Side-chain chemistry at a nanobody interface with an HxlR-family regulator

The site considered here, on an HxlR-family transcriptional regulator from Negativicutes, offers a binder little exposed hydrophobic surface. Its helices, strands and loops present mostly charged and polar side chains, and a binder that covers them must make up for the water it displaces. The binder is a nanobody, numbered sequentially along its chain. All structures and binding effects described here come from computation, and none has been measured in the laboratory.

Target sequence: MIHFDGKTYDCPFDCFLAVLKGKWRTDLLLALSAHPCHFRELQRTLPGISAKVLTENLRILERNHLMERREQDVPSGMVEYRLSPEGKQLVQVMEQINQWVERCLG

Starting nanobody: QVQLQESGGGLVQPGGSLRLSCIASGRTSSIFSMGWFRQVPGKERTFVSGINWGLGVTYYVNSVKGRFTISRDRAKNTVYLQMNSLKPEDTAVYYCAAYLIDETDPYWGQGTQVTVSS

Backbone model:
Amino acid sequence: MIHFDGKTYDCPFDCFLAVLKGKWRTDLLLALSAHPCHFRELQRTLPGISAKVLTENLRILERNHLMERREQDVPSGMVEYRLSPEGKQLVQVMEQINQWVERCLG
Amino acid sequence: QVQLQESGGGLVQPGGSLRLSCIASGRTSSIFSMGWFRQVPGKERTFVSGINWGLGVTYYVNSVKGRFTISRDRAKNTVYLQMNSLKPEDTAVYYCAAYLIDETDPYWGQGTQVTVSS
């Protein structure tokens, strides 16, 4: 039994698809994969995302241990968002899938 | 546990070009991403460009888009920053950063000075 964001999955791959489901989740993970970001940087990287939707996606990632918030002494007191080790591992899995797609379907 | 060594800085006229390099050593198999930050005296270090090590996804701060290009050579554990159309406001110490897959905080190099002056 596998749990993600309040839902239960029998199949690990169905859970993986649910983690990446949505217009913004994959792009958000990729934006964080280059460097830790502030909220405004993420909005610029994800054109058209509303603050509400970005906040919701960040909460999902944090609640499921894929991302960490940092509130230490940053300029302007803004929160910094960083991939956790688990989130980075997820991005590495996405990398392998991307390579397969390019090799086999590209 | 990763050591970073930058090179390629120098003095250049406006409109000129420089290529920065950063070689990683130590636990390089754990590198998740690398990038460049810059710092002007009296100010905070700010992000310039980054690259995801496996996917090659790149990101640039708006002020350098179209002028700077980040790339990596995974076999040499090296990240590059090609800086074209340099402006006086690009003058700063440029620092290489590496983020490891099992750690949240980055490792930093010692910095390389870039000076753009007429």
């Amino acid at each position: 039994m596998i749990h993600f964001d309040g839902k239960t999955y029998d199949c690990p791959f169905d859970c993986f698809l649910a983690v990446l489901k949505g217009k913004w989740r994959t792009d958000l993970l990729l934006a964080l994969s280059a460097h830790p970001c502030h909220f405004r940087e993420l909005q610029r990287t994800l054109p058209g995302i509303s603050a509400k939707v970005l906040t919701e996606n960040l909460r999902i990632l944090e609640r499921n241990h894929l991302m960490e918030r940092r509130e230490q002494d940053v300029p302007s007191g803004m929160v910094e968002y960083r991939l956790s080790p688990e989130g980075k591992q997820l991005v590495q899995v996405m990398e392998q899938i991307n390579q397969w797609v390019e090799r086999c379907l590209g | 546990q990763v050591q970073l060594q930058e090179s390629g800085g120098g003095l250049v006229q406006p409109g000129g070009s420089l290529r920065l390099s950063c070689i990683a050593s130590g636990r390089t198999s754990s590198i998740f991403s690398m990038g460049w930050f810059r710092q002007v005296p009296g100010k905070e270090r700010t992000f310039v460009s980054g690259i995801n090590w496996g996917l090659g996804v790149t990101y640039y701060v708006n002020s350098v888009k179209g002028r700077f290009t980040i790339s990596r050579d995974r076999a040499k554990n090296t990240v590059y920053l090609q800086m074209n159309s340099l402006k006086p406001e690009d003058t700063a110490v440029y620092y290489c950063a590496a983020y490891l897959i099992d750690e949240t905080d980055p490792y930093w190099g010692q910095g390389t000075q870039v000076t753009v002056s007429s």

In the starting model, CDR1 lies against the target's S33, A34, K88 and V91, while CDR2 reaches from A34 to the helix bearing E95. CDR3 runs past the target's K88 and Q92 to the strand residues E68, R70 and R82. Each variant is made from the current lead, initially this design, and compared with it.

The first change is S33I in CDR1, where the binder's serine rests against the target's A34. Predicted affinity decreases sharply, and the model cannot place the variant with confidence. A bulky, branched side chain probably has too little room here.

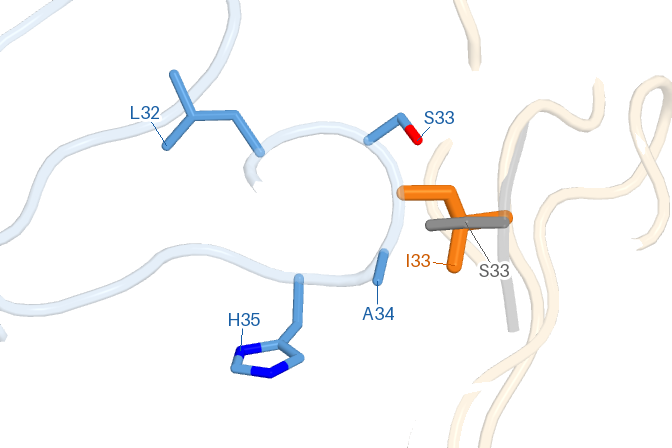
The binder's S33I change near target S33, A34 and H35, with the old side chain in gray, the new one in orange and target residues in blue. In every panel, a dashed line is a polar contact in that particular model; the description keeps to bonds found in a majority of the models.

G50R replaces a CDR2 glycine that only grazes the target's A34. This variant is less likely to bind, by the model. It too lacks a reliable pose, so crowding by the long, charged arginine is only a plausible guess.

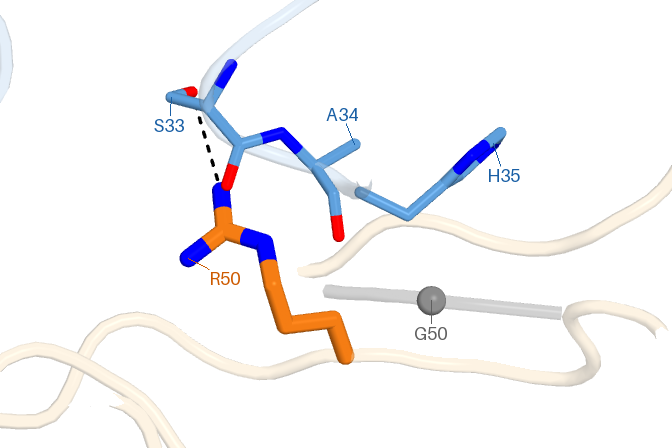
G50R in the binder, with target S33, A34 and H35.

Further along CDR2, V57A shortens a valine in marginal contact with the target's L30. Predicted affinity is essentially unchanged, and the starting design remains the lead. The alanine makes no consistent contact, and the salt bridge from the binder's R74 to the target's E95 lapses, which suggests that neither valine nor bridge contributes much.

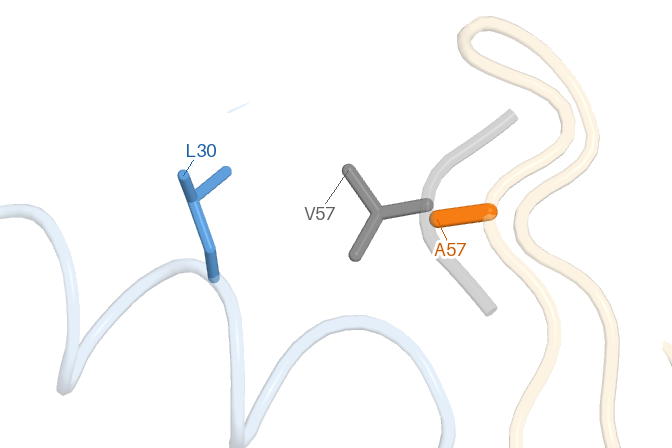
V57A in the binder, with target L30.

L55N alters a CDR2 leucine that lies against the target's E95 and N98. The change is predicted to improve binding, and the variant becomes the current lead. Asparagine stays against E95 and now hydrogen-bonds to it, although a few binder contacts around the target's S33, A34 and L83 are lost. An amide is probably the better neighbour for a carboxylate, since it can replace a bond to water where leucine cannot.

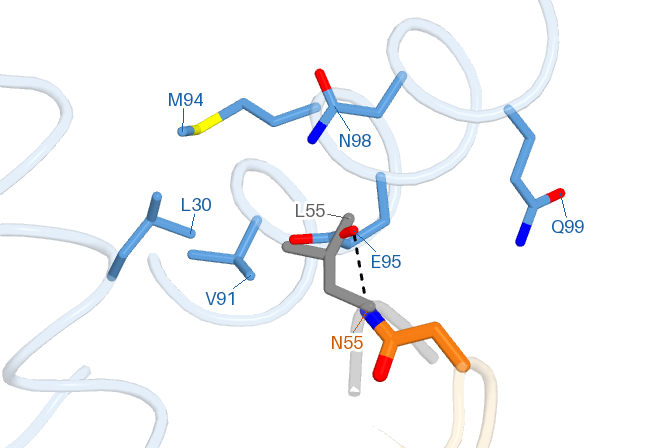
L55N in the binder, with target residues including E95 and N98.

In CDR3, D105T substitutes the aspartate that forms salt bridges with the target's R70 and R82. Predicted affinity decreases. Threonine only brushes R82, and its neutral hydroxyl is presumably a poor substitute for a negative charge beside these arginines.

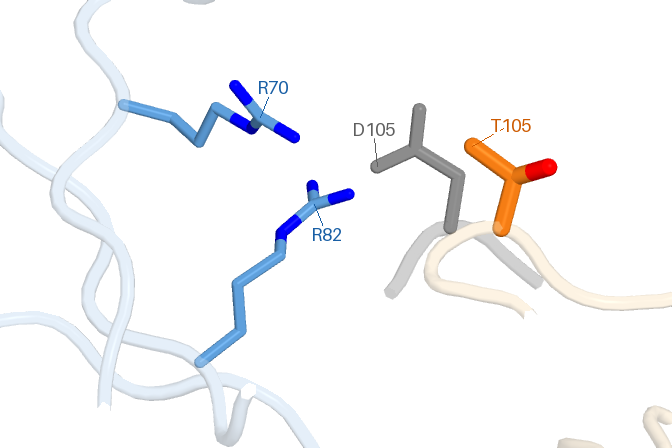
D105T in the binder, with target R70 and R82.

The adjacent change, P106H, replaces a proline at the fringe of the target's R82. By the model, binding becomes less likely. The histidine meets the target's P36, and the binder's Y99 gains contact with K88. These additions do not explain the decline, which may reflect the loss of proline's restraint on the loop backbone.

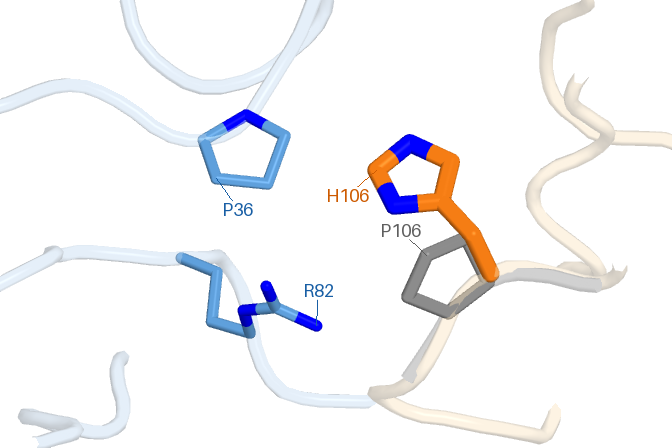
P106H in the binder, with target P36 and R82.

G54R places an arginine at a CDR2 glycine that has no persistent contact with the target. Predicted affinity increases, and the current lead becomes G54R/L55N. The arginine lies along the target's Q92 and hydrogen-bonds to its backbone. Its length appears to bring a donor within reach of the helix, and its charge may also suit the nearby E95, although no salt bridge is modelled.

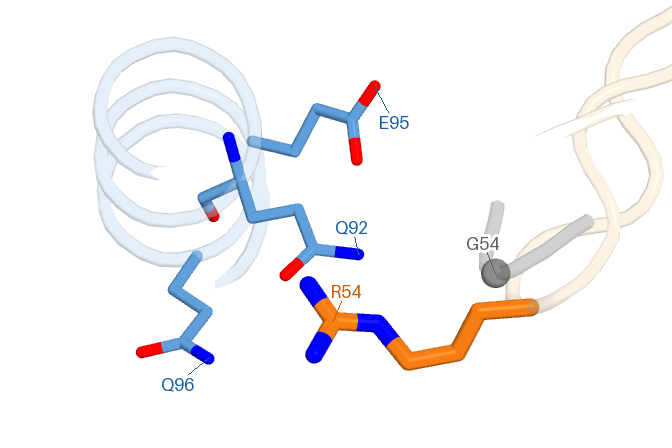
G54R in the binder, with target Q92, E95 and Q96.

D105Y puts an aromatic ring in place of the CDR3 aspartate paired with the target's R70 and R82. It is predicted to impair binding severely. Tyrosine lies against both arginines but forms no salt bridge, so covering these residues seems to be worth much less than balancing their charge.

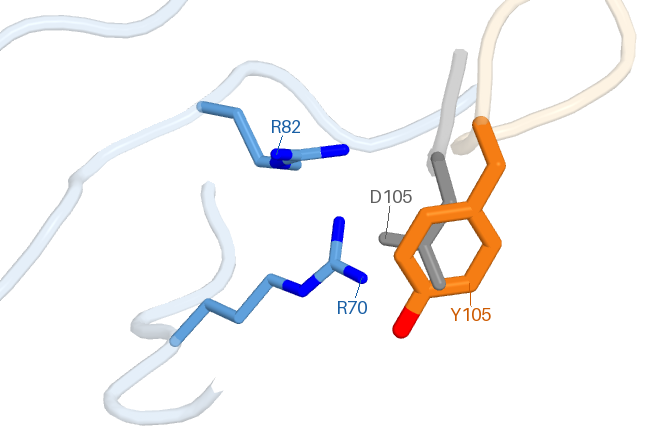
D105Y in the binder, with target R70 and R82.

F32D changes the CDR1 phenylalanine, which in the current lead sits against the target's S33, K88 and Q92. The variant is far less likely to bind, by the model, and no dependable pose emerges. Despite the nearby lysine, a short carboxylate probably cannot fill the ring's space and is costly to remove from water.

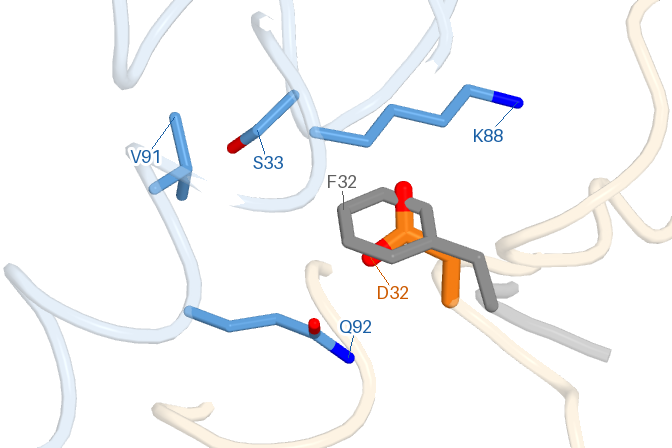
F32D in the binder, with target S33, K88, V91 and Q92.

D105G removes altogether the binder side chain that bridges to the target's R70 and R82. A large decrease in predicted affinity follows. Glycine makes a backbone hydrogen bond to R82, but the charge pairing is gone. Small, medium and large neutral residues all fare worse than aspartate here, which points to charge as the main requirement.

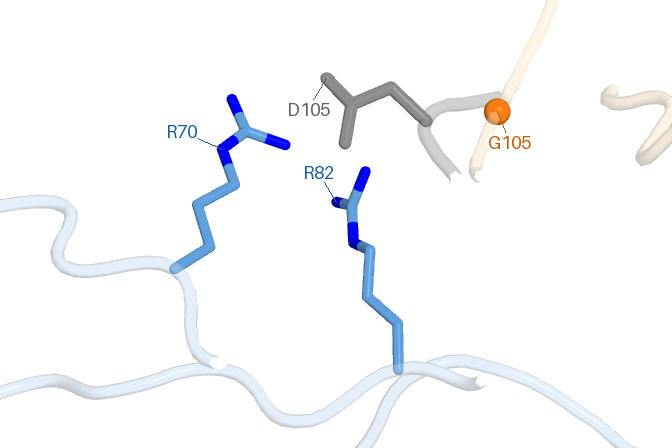
D105G in the binder, with target R70 and R82.

With F32L, the CDR1 ring that touches the target's S33, K88 and Q92 gives way to an aliphatic side chain. The change is predicted to impair binding. Leucine retains only K88, and the binder's N52 loses a hydrogen bond that it makes to the target's E95 in the lead. New contacts by the binder's Y99 do not compensate. Hydrophobicity alone seems insufficient without the breadth of the ring.

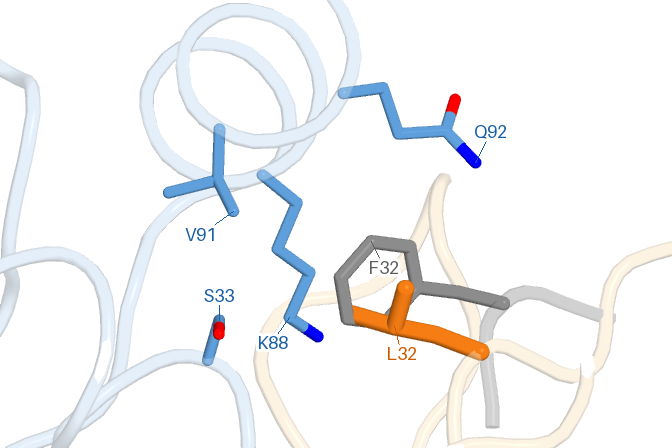
F32L in the binder, with target S33, K88, V91 and Q92.

E103W replaces a CDR3 glutamate involved in a backbone hydrogen bond with the target's K88. Predicted affinity decreases steeply. That bond survives, so the contacts do not account for the result. The indole may be awkward near the target's P85, or the negative charge may matter at longer range on this basic part of the surface.

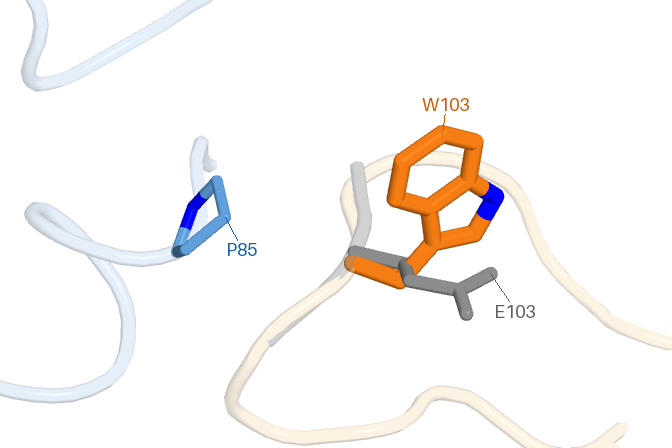
E103W in the binder, with target P85.

R54S shortens the CDR2 arginine that lies along the target's Q92 and bonds to its backbone. The model makes this variant less likely to bind. Serine loses Q92 and only skims E95. Like the original glycine, it is probably too short to engage the helix.

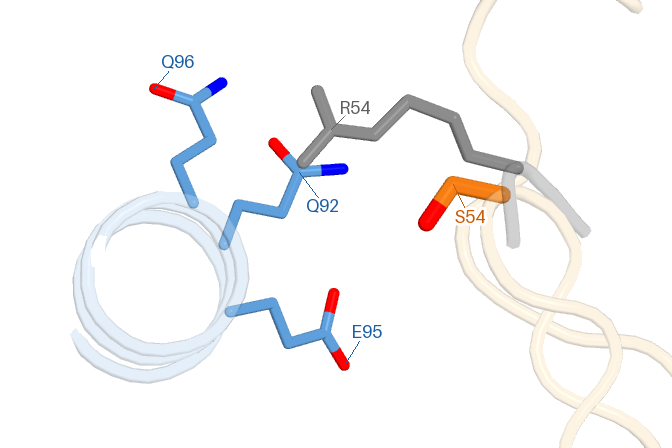
R54S in the binder, with target Q92, E95 and Q96.

Y59F removes the hydroxyl from a CDR2 tyrosine resting on the target's A34. Predicted affinity decreases. Phenylalanine keeps the A34 contact, and the binder's F32 regains an earlier contact with V91, so the interface offers no evident cause.

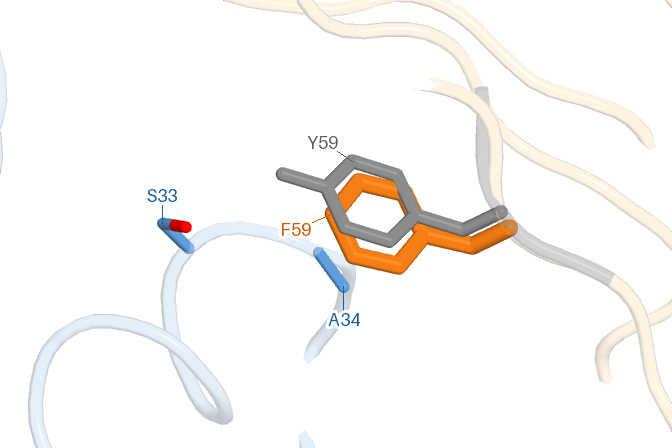
Y59F in the binder, with target S33 and A34.

N55L restores leucine at the CDR2 position that hydrogen-bonds to the target's E95, this time with the binder's R54 present. Binding is predicted to be greatly impaired. Leucine touches E95 but cannot donate a hydrogen bond. The exchange favors asparagine in both directions, supporting the inference that this glutamate needs a polar neighbour.

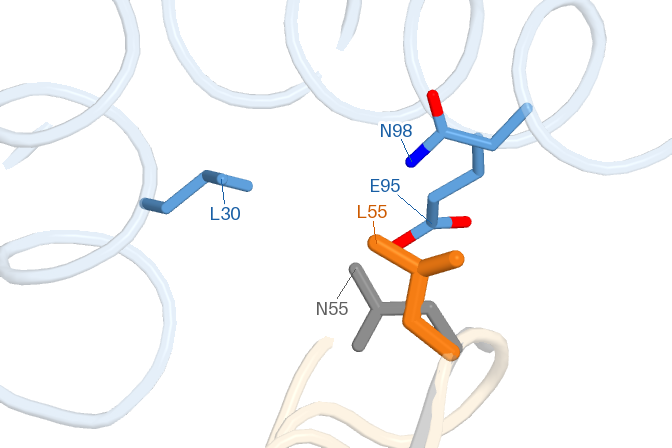
N55L with target L30, E95 and N98, the old binder laid onto the new pose.

S33G removes the side chain of the binder's CDR1 serine, which by now has no regular contact with the target. The variant is more likely to bind, by the model, and S33G/G54R/L55N becomes the current lead. Glycine makes no stable contact either, but in CDR3 Y99 now meets the target's H35 and P106 settles against R82. The effect seems indirect, with less bulk or a freer backbone letting the loops seat more closely, which also fits the result with isoleucine.

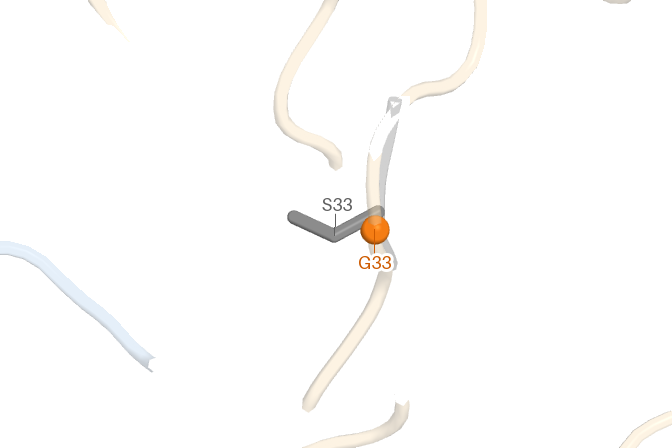
S33G in the binder, with no target residue close enough to be drawn.

F32Y adds a hydroxyl to the CDR1 ring lying against the target's S33, K88 and Q92. Predicted affinity decreases. Tyrosine keeps K88 and Q92 but loses S33. The binder's N52, R54 and Y99 also give up, respectively, the hydrogen bond to E95 and close packing with Q92 and H35. The hydroxyl may shift the ring enough to disturb its neighbours, suggesting a space closely matched to phenylalanine.

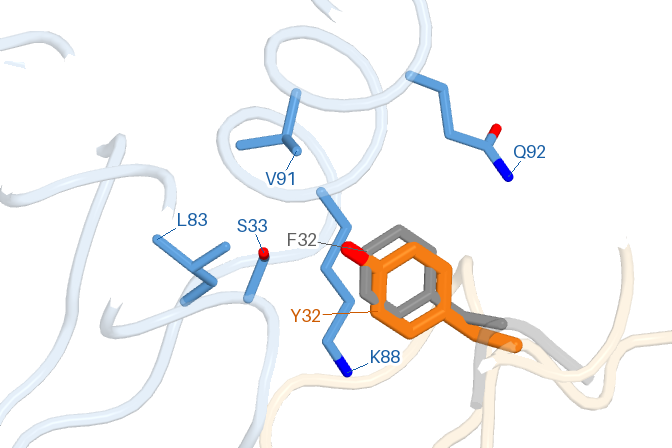
F32Y in the binder, with target residues including S33, K88 and Q92.

Y59F is made again, now alongside the binder's G33, with the tyrosine still resting on the target's A34. Predicted affinity stays about level, and the lead is retained. The ring holds A34 as before. Given the earlier decrease, any value of the hydroxyl appears uncertain or dependent on context.

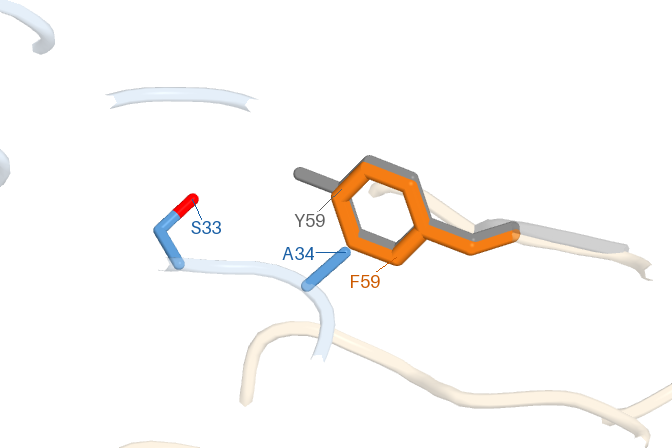
Y59F in the G33-containing binder, with target S33 and A34.

P106M replaces the CDR3 proline, which now lies firmly against the target's R82. The change is predicted to impair binding. Methionine leaves R82 for the target's P36, while the binder's Y99 loses P36 and bonds to the backbone of A34. Both replacements at this position turn toward P36 and fare worse, suggesting that proline helps hold the loop in a suitable shape.

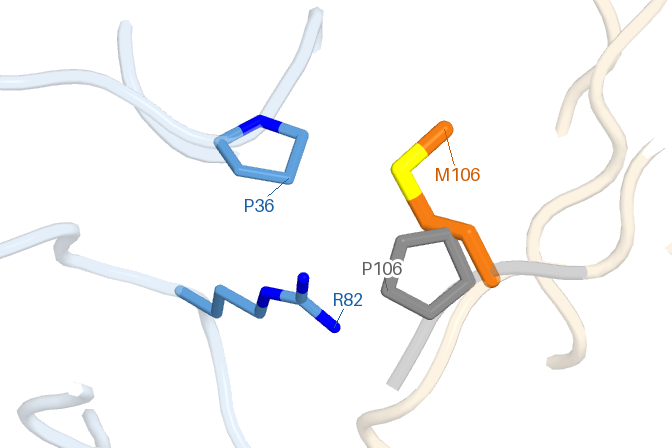
P106M in the binder, with target P36 and R82.

The best design overall is S33G/G54R/L55N, with a confidently modelled interface and a large increase in predicted affinity over the start.

Final nanobody: QVQLQESGGGLVQPGGSLRLSCIASGRTSSIFGMGWFRQVPGKERTFVSGINWRNGVTYYVNSVKGRFTISRDRAKNTVYLQMNSLKPEDTAVYYCAAYLIDETDPYWGQGTQVTVSS

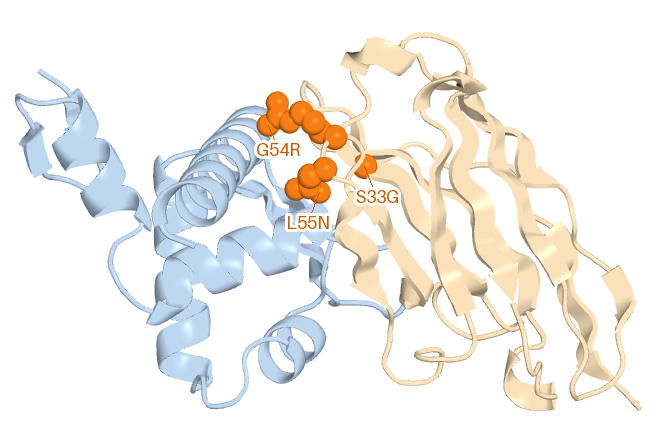
The final complex, with the target in pale blue, the binder in pale orange and the side chains that differ from the start as orange spheres.

The predictions favor a binder that matches each part of this site separately. The target's R70 and R82 call for a carboxylate at binder position 105, flanked by a proline at 106 and by T104, which hydrogen-bonds to the target's E68. Glutamate is preferred to tryptophan at 103. The patch formed by the target's S33, K88 and Q92 is best covered by phenylalanine at binder position 32, with glycine beside it at 33. The binder's F47, Y59 and Y99 lay rings against the target's A34, H35 and P36, and I101 adjoins K88, Q89 and Q92, although of these only Y59 is varied.

Along the target helix carrying Q92 and E95, the predictions favor polar donors, with a long arginine at binder position 54 and asparagine at 55. In the final model the persistent hydrogen bond to E95 comes from the binder's N52, so the role of N55 may be partly indirect. The choices to avoid, by the model, are neutral residues at binder position 105, leucine at 55, short residues at 54, bulky ones at 33, 50 or 103, and replacements for F32 or P106 that trade away their fit for contacts elsewhere.